Interviewer: The target is a DUF6088 family protein from Acinetobacter, possibly a single domain of it: MPIDDNIKRLLVEAELKNLSAGSVFSIQDISVALSKKQLLSFLSAYLDQGEVSQVIPNIYYKVKFSNLFNPPRALPPDLSKVLAAITRLTGETFQYDGGYCANRLGLSTQVPLYHVLHTNGCSRRFKLAGVDVVLNHTDDQRLLQYPLQKVGMAISALYYLGS

The starting antibody Fv, numbered sequentially along each chain, is: VH: EVQLVESGGGLVQPGGSLRLSCVASGLTFENFAVSWVRQAPGKGLEWVSAIDGYEGNTYYSDSVKGRFTISRDSSMNTLYLQMDSLRVEDTAVYFCARDLKVYGDPGDPDFGDFEYWGQGTLVTVSS VL: QSVVTQPPSVSAAPGQKVTISCSGGSFDDDDYGVSWYQQLPGTAPKLLIYDNNDRPSGIPDRFSGSKSGTSATLDITGLQTGDEADYYCGTFDSSELRMVFGGGTKLTVL

Co-folded model of the target and the binder:
């Protein structure tokens, strides 16, 4: 007979308590040997209590609270941490769209209304704190150089402006 | 205090309409599959409808398809069932039920492991 | 049209073991497990078993489940008078995209 389910619950609890507030993790980041359904059922208690939130399926956020409010309010997760967790889960590489990068660098006055990124994975969309995150597939590896780093953003902006 | 509370049941004539509500406290509907399950007096459980935890896709049993509409307001942690064109055979206690697990498989819906249940609300369809 | 069949009733004495059976064609899909529910008189159902043999928190191990082919069983050992209830099995039917319950089994503890 394998380890009792109550012991597995305690092991998952210990792993979650070791995560700092504001951490973003995937189902693969939990080291306890569980079926996917068991892991999702164990996480449900933490979602119900507001200690963990789901960003997208299989990507979770250890909620960080601000004490500037009474009662304290949950802060949204950082997009960079969400993307890093997706990278750990799927192996995808992300880089911001050149138009977005050009605006961030002061090279364009066009202000984006949402987050647009290139990926070598499938095109898709999700919301983060009410703002769209759009992931657009590209086969052009030049657009994915130095992912999520300032030099990579500068390269992406230059390709956008030279096109 | 985990609690699901259904409301909106009552007596209605055939062809009439009712809207059921289910409010959750101590647990969340957001990112979970949530269902309506009914039980006619003296009978077994019958699944009625579900809304999934990802994109809010809806599912219906054949007996209610086209007449009932499930919906959810995650900001108010509330599940609804709009019941139109009611029939005598819709007479039952209607339970709200939430799946035990957070939704994790967007392309392969899996619901029906109902860990949390309300006490039910009675719908009687009689002339 | 999925049909899940249970015996209408079973009985056993306190302290004994009882087995409640459940069968249906939809059980032959290994991707979806069988769940079991207890419904005490006048109350909402309570989940006892999910995914064939897993127990939610708080369910004692004298409740156990198994599935083989198109058949599933719930075993209850050390029967208590408080176990007298209706028991339902269920599964997700992926071909019809719906949840299906068995007709229920009344357990009498004599």
């Amino acid at each position: 007979m394998p380890i009792d389910d109550n012991i597995k619950r305690l092991l998952v609890e210990a792993e979650l308590k070791n995560l700092s507030a504001g951490s973003v993790f995937s189902i693969q980041d939990i080291s306890v040997a569980l079926s996917k359904k068991q892991l999702l059922s164990f996480l449900s208690a933490y979602l119900d209590q507001g200690e963990v939130s789901q960003v997208i399926p299989n990507i979770y956020y250890k909620v960080k609270f601000s004490n500037l409010f009474n009662p304290p309010r949950a802060l949204p997760p950082d997009l960079s941490k969400v993307l890093a967790a997706i990278t750990r889960l799927t192996g995808e590489t992300f880089q911001y769209d050149g138009g977005y990068c050009a605006n961030r660098l002061g090279l364009s006055t066009q202000v984006p209304l949402y987050h647009v990124l290139h990926t070598n994975g499938c095109s898709r969309r999700f919301k983060l704190a009410g703002v769209d995150v759009v992931l657009n597939h590209t086969d052009d590896q030049r657009l994915l150089q130095y992912p999520l780093q300032k030099v990579g953003m500068a390269i992406s902006a230059l390709y956008y402006l030279g096109s | 205090e985990v609690q699901l509370v259904e409301s909106g049941g009552g007596l209605v004539q055939p062809g009439g309409s009712l809207r059921l509500s289910c409010v959750a406290s101590g647990l969340t509907f957001e990112n979970f599959a949530v269902s309506w399950v009914r039980q006619a007096p003296g009978k077994g459980l019958e699944w009625v409808s579900a809304i999934d935890g990802y994109e809010g896709n809806t599912y219906y049993s054949d007996s209610v398809k086209g007449r009932f509409t499930i919906s959810r307001d995650s900001s108010m942690n509330t599940l609804y069932l709009q019941m139109d064109s009611l029939r005598v055979e819709d007479t039952a206690v209607y339970f709200c039920a939430r799946d035990l697990k957070v939704y994790g498989d967007p392309g392969d819906p899996d619901f029906g492991d109902f860990e949390y249940w309300g006490q039910g609300t009675l719908v009687t369809v009689s002339s | 049209q999925s049909v899940v069949t249970q015996p209408p009733s079973v009985s056993a004495a306190p302290g004994q073991k009882v087995t409640i059976s459940c069968s249906g064609g939809s059980f032959d899909d290994d991707d979806y497990g069988v769940s079991w529910y207890q419904q005490l008189p006048g109350t909402a159902p309570k989940l006892l078993i999910y995914d064939n043999n897993d127990r939610p928190s708080g369910i004692p191990d004298r409740f156990s489940g198994s599935k083989s082919g198109t058949s599933a069983t719930l075993d209850i050992t050390g029967l208590q008078t408080g176990d007298e209830a209706d028991y339902y099995c269920g599964t997700f039917d992926s071909s019809e995209l719906r949840m299906v319950f068995g007709g229920g089994t009344k357990l009498t503890v004599l």

Designer: All structures and binding effects here are computed, and only experiments could confirm them.

Interviewer: Taking H: and L: for the heavy and light chains, and no prefix for the target, what does H:G104A do?

Designer: This CDR-H3 glycine makes backbone hydrogen bonds to K36 and N58. The candidate is a far poorer predicted binder, with no reliable pose. The loop may adapt badly in this template, our best design so far, but no contacts can confirm that.

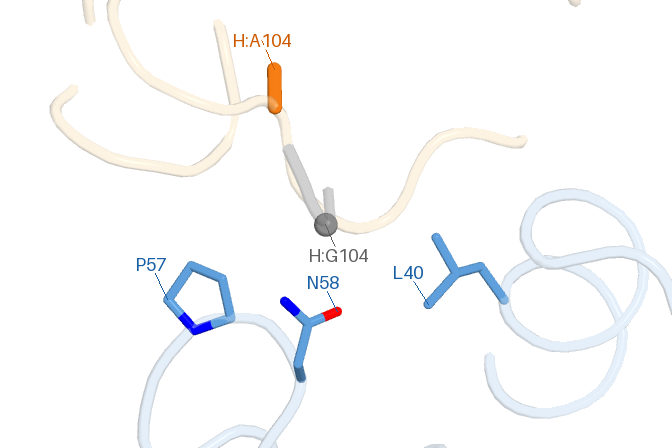
H:G104A overlaid on the template's pose near L40, P57 and N58, with the old side chain gray, the new orange and target residues blue. These views use one predicted model apiece and draw its polar contacts as dashes; only those that persist from model to model count as bonds in the text.

Interviewer: What about L:D54L, in CDR-L2?

Designer: The aspartate rests against Q38, near the likewise negative D5. The candidate ranks about level, so the template stays. Leucine keeps the Q38 contact and removes the charge pairing, but L:S57 leaves R9, perhaps offsetting any benefit.

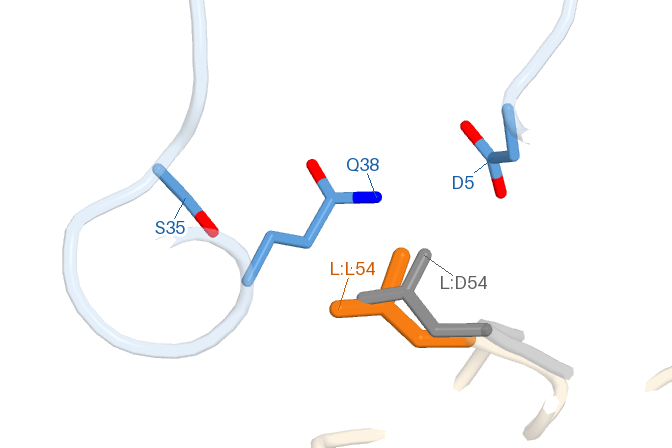
L:D54L with D5, S35 and Q38.

Interviewer: And H:G104T?

Designer: It replaces the glycine bonded to K36 and N58, and brings a large predicted loss. No dependable pose emerges. As with alanine, I can only suspect that the surrounding loop accommodates the change poorly.

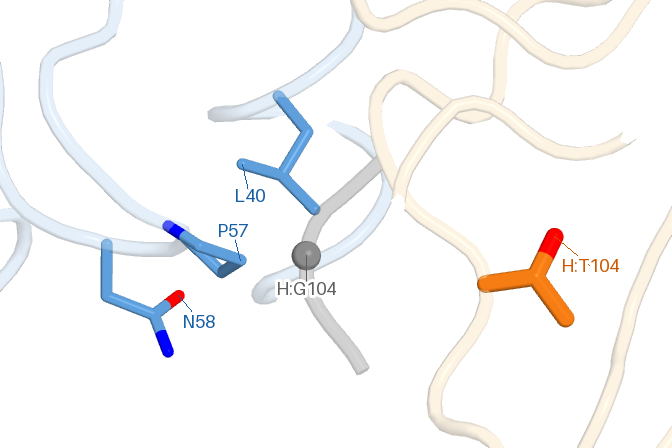
H:G104T overlaid on the template's pose near L40, P57 and N58.

Interviewer: How does H:F32V fare?

Designer: This CDR-H1 phenylalanine lies against S44 and L47 on a target helix. The candidate scores far below the template and has no trustworthy pose. Valine is probably too short to cover the surface the ring does.

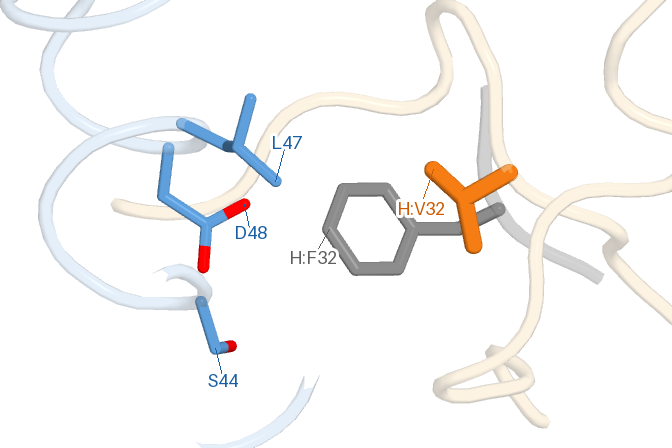
H:F32V with S44, L47 and D48.

Interviewer: What happens with H:K101T, in CDR-H3?

Designer: The lysine touches K37, L40 and S41. This is a better predicted binder and becomes the template. Threonine keeps all three contacts, and removing a positive charge beside K37 plausibly helps. Elsewhere, H:L100 loses its backbone bond to S44, L:D51 loosens from K37, and L:D54 is no longer close to D5.

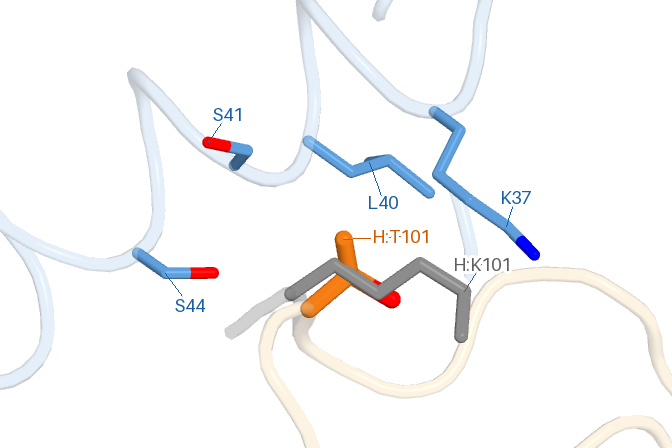
H:K101T with K37, L40, S41 and S44.

Interviewer: Next is H:N31L+L:S57Q.

Designer: H:N31, in CDR-H1, sits against Q54, while L:S57, in CDR-L2, only grazes R9. The pair ranks lower. Glutamine reaches R9, but leucine hardly meets Q54, and the backbone bond to S44 passes from H:V102 to H:L100. Polar Q54 may prefer asparagine, though neither substitution can be blamed alone.

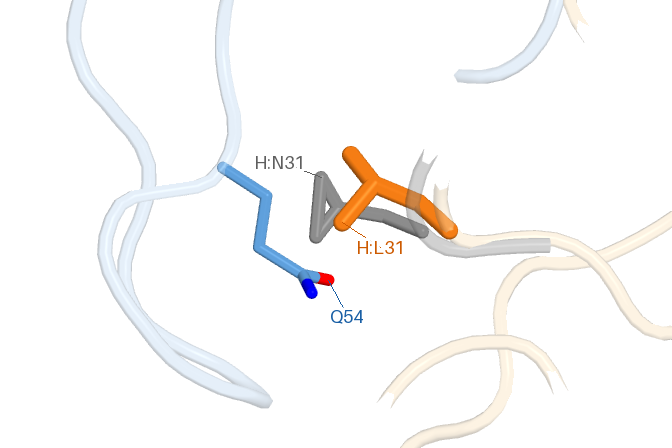
H:N31L with Q54.

Interviewer: And L:D51Y+L:S57V, both in CDR-L2?

Designer: L:D51 brushes S35 and K37, and L:S57 brushes R9. Together they give a predicted loss. Tyrosine finds no lasting contact, valine still only skims R9, and L:D54 leaves Q38. Losing a negative charge near K37 could matter, but the effects aren't separated.

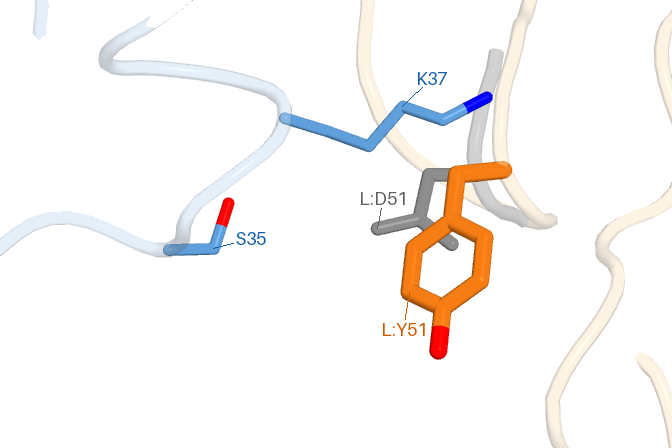
L:D51Y with S35 and K37.

Interviewer: What does H:L100I do?

Designer: This CDR-H3 leucine leans on S41. The candidate scores about even and isn't kept. Isoleucine holds that contact and regains the backbone bond to S44, while L:Y50 meets S41 and L:D51 meets K37. However, L:D54 approaches D5 again, so the changes may cancel.

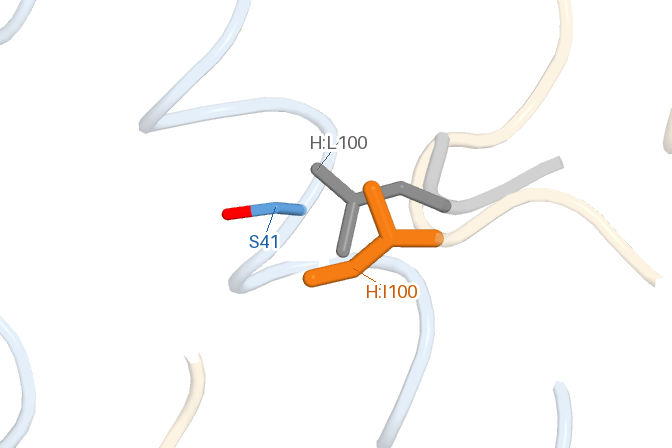
H:L100I with S41.

Interviewer: How about H:G104P?

Designer: The glycine still bonds to K36 and N58 through its backbone. The ranking is essentially unchanged, and the template stays. Proline keeps the N58 bond and nestles against K36 and L40. H:F32 gains contact with L47, and the S44 bond shifts from H:V102 to H:L100. Since rigid proline fits here, glycine's flexibility seems dispensable in this template.

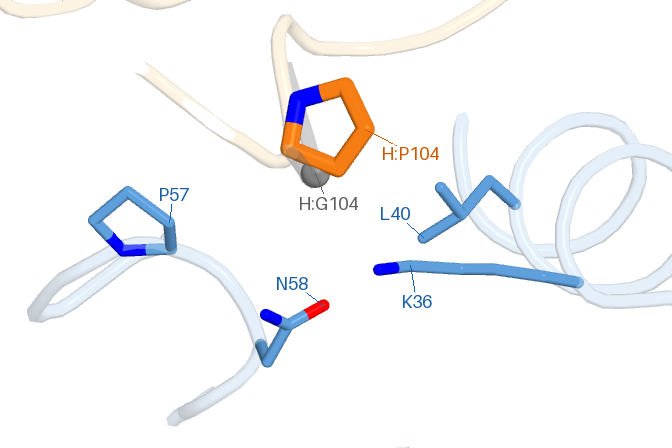
H:G104P with K36, L40, P57 and N58.

Interviewer: And H:N31Q?

Designer: The asparagine contacts Q54. Lengthening it by one carbon gives a much poorer predicted binder. Glutamine scarcely reaches Q54, H:T101 loses K37 and S41, and H:V102 loses its S44 bond. L:D51 meets K37, but L:D54 and L:D61 approach the like-charged D5 and D4. With leucine also losing touch here, asparagine's particular fit may help seat the interface.

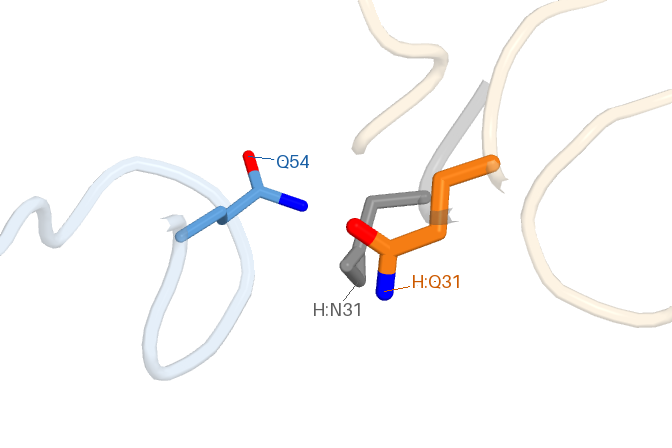
H:N31Q with Q54.

Interviewer: What comes of H:G104I?

Designer: Again the glycine's bonds to K36 and N58 are at stake. This candidate scores below the template. Isoleucine presses against K36 and L40, as proline does, but makes neither hydrogen bond. That suggests packing alone can't replace the backbone attachment.

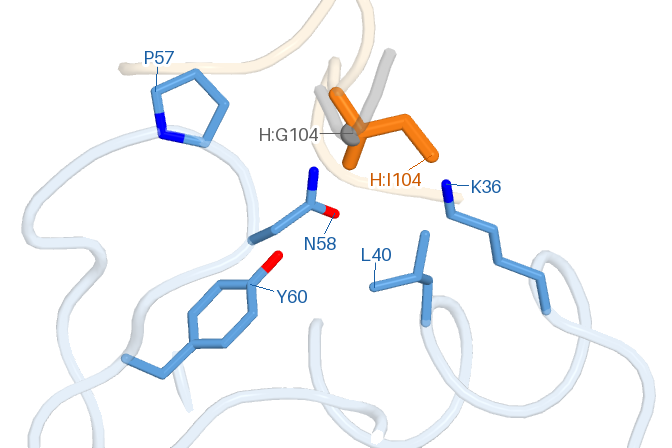
H:G104I with K36, L40, P57, N58 and Y60.

Interviewer: What about H:V102P+L:D54L?

Designer: H:V102, in CDR-H3, bonds to S44 through its backbone and touches L47, Q54 and Y60. L:D54 touches Q38. The pair is a predicted gain and becomes the template. Proline lies against L40 and L47, and leucine keeps Q38. H:L100 takes over the S44 bond and H:F32 gains L47, while H:T101 lets go of K37. Proline may steady the loop against the two target leucines. L:D54L alone was neutral, but on an earlier template, so the credit stays shared.

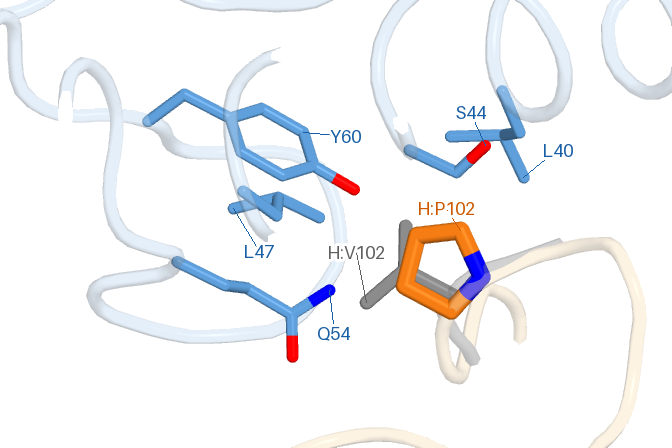
H:V102P with L40, S44, L47, Q54 and Y60.

Interviewer: Then H:L100I+H:T101Q?

Designer: H:L100 contacts S41 and bonds to S44, while H:T101 contacts L40 and S41. The candidate ranks far lower. Isoleucine keeps only faint contacts, and glutamine touches K37 and L40 but not S41. L:D51 gains a salt bridge to K37, evidently not enough. Position H:101 may favor a short side chain, since lysine also trailed threonine, but this pair doesn't isolate that.

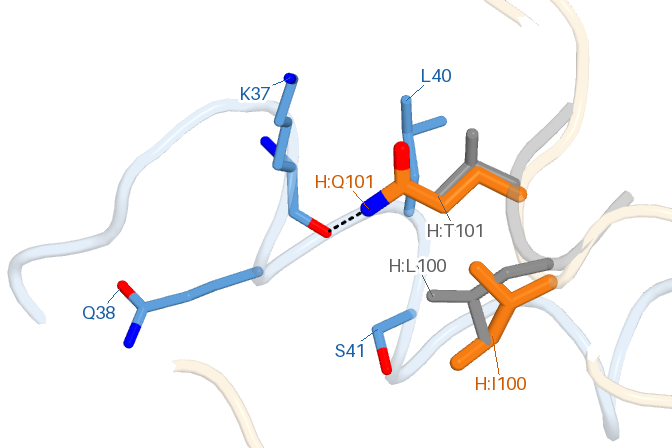
H:L100I+H:T101Q with K37, Q38, L40 and S41.

Interviewer: And H:G104T on the current template?

Designer: Here the glycine bonds only to K36. The candidate scores roughly the same and isn't kept. Threonine touches K36, L40 and N58 and makes a backbone bond to N58, while H:Y103 loses its bond to Q54. The same substitution was a large predicted loss at the start, so tolerance here seems to depend on the surrounding residues.

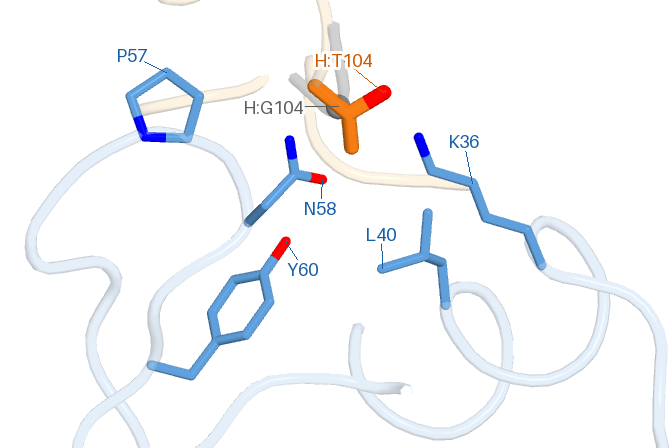
H:G104T with K36, L40, P57, N58 and Y60.

Interviewer: Which design comes out best overall?

Designer: The one carrying H:K101T+H:V102P+L:D54L. It is a far better predicted binder than the start, with a confidently modelled interface.

Its sequence is: VH: EVQLVESGGGLVQPGGSLRLSCVASGLTFENFAVSWVRQAPGKGLEWVSAIDGYEGNTYYSDSVKGRFTISRDSSMNTLYLQMDSLRVEDTAVYFCARDLTPYGDPGDPDFGDFEYWGQGTLVTVSS VL: QSVVTQPPSVSAAPGQKVTISCSGGSFDDDDYGVSWYQQLPGTAPKLLIYDNNLRPSGIPDRFSGSKSGTSATLDITGLQTGDEADYYCGTFDSSELRMVFGGGTKLTVL

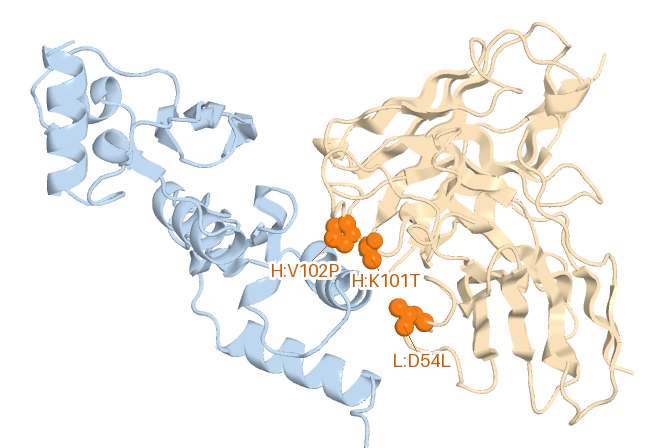
The whole final complex, with the target pale blue, the binder pale orange and side chains that differ from the start as orange spheres.

Interviewer: So what does this target want from a binder?

Designer: The predictions favor a close fit along the helix bearing L40, S41, S44 and L47. That means an aromatic ring at H:F32, a hydrophobic residue at H:L100 with its backbone bonded to S44, and a short, uncharged H:T101. H:P102 suits this surface too, though it was only tried alongside L:L54, which rests on Q38.

Around that core, they favor asparagine at H:N31 against Q54, and a backbone bond from H:104 to K36 or N58, which glycine supplies. Several contacts were never varied: H:D110 and H:D113 pair with K37, H:R98 and the H:T28 backbone hold D48, and H:Y54, H:Y103 and H:P106 cover P57.

The predictions argue against shrinking H:F32, lengthening H:N31, putting lysine at H:101 beside K37, or trading the backbone bonds at H:104 for hydrophobic bulk.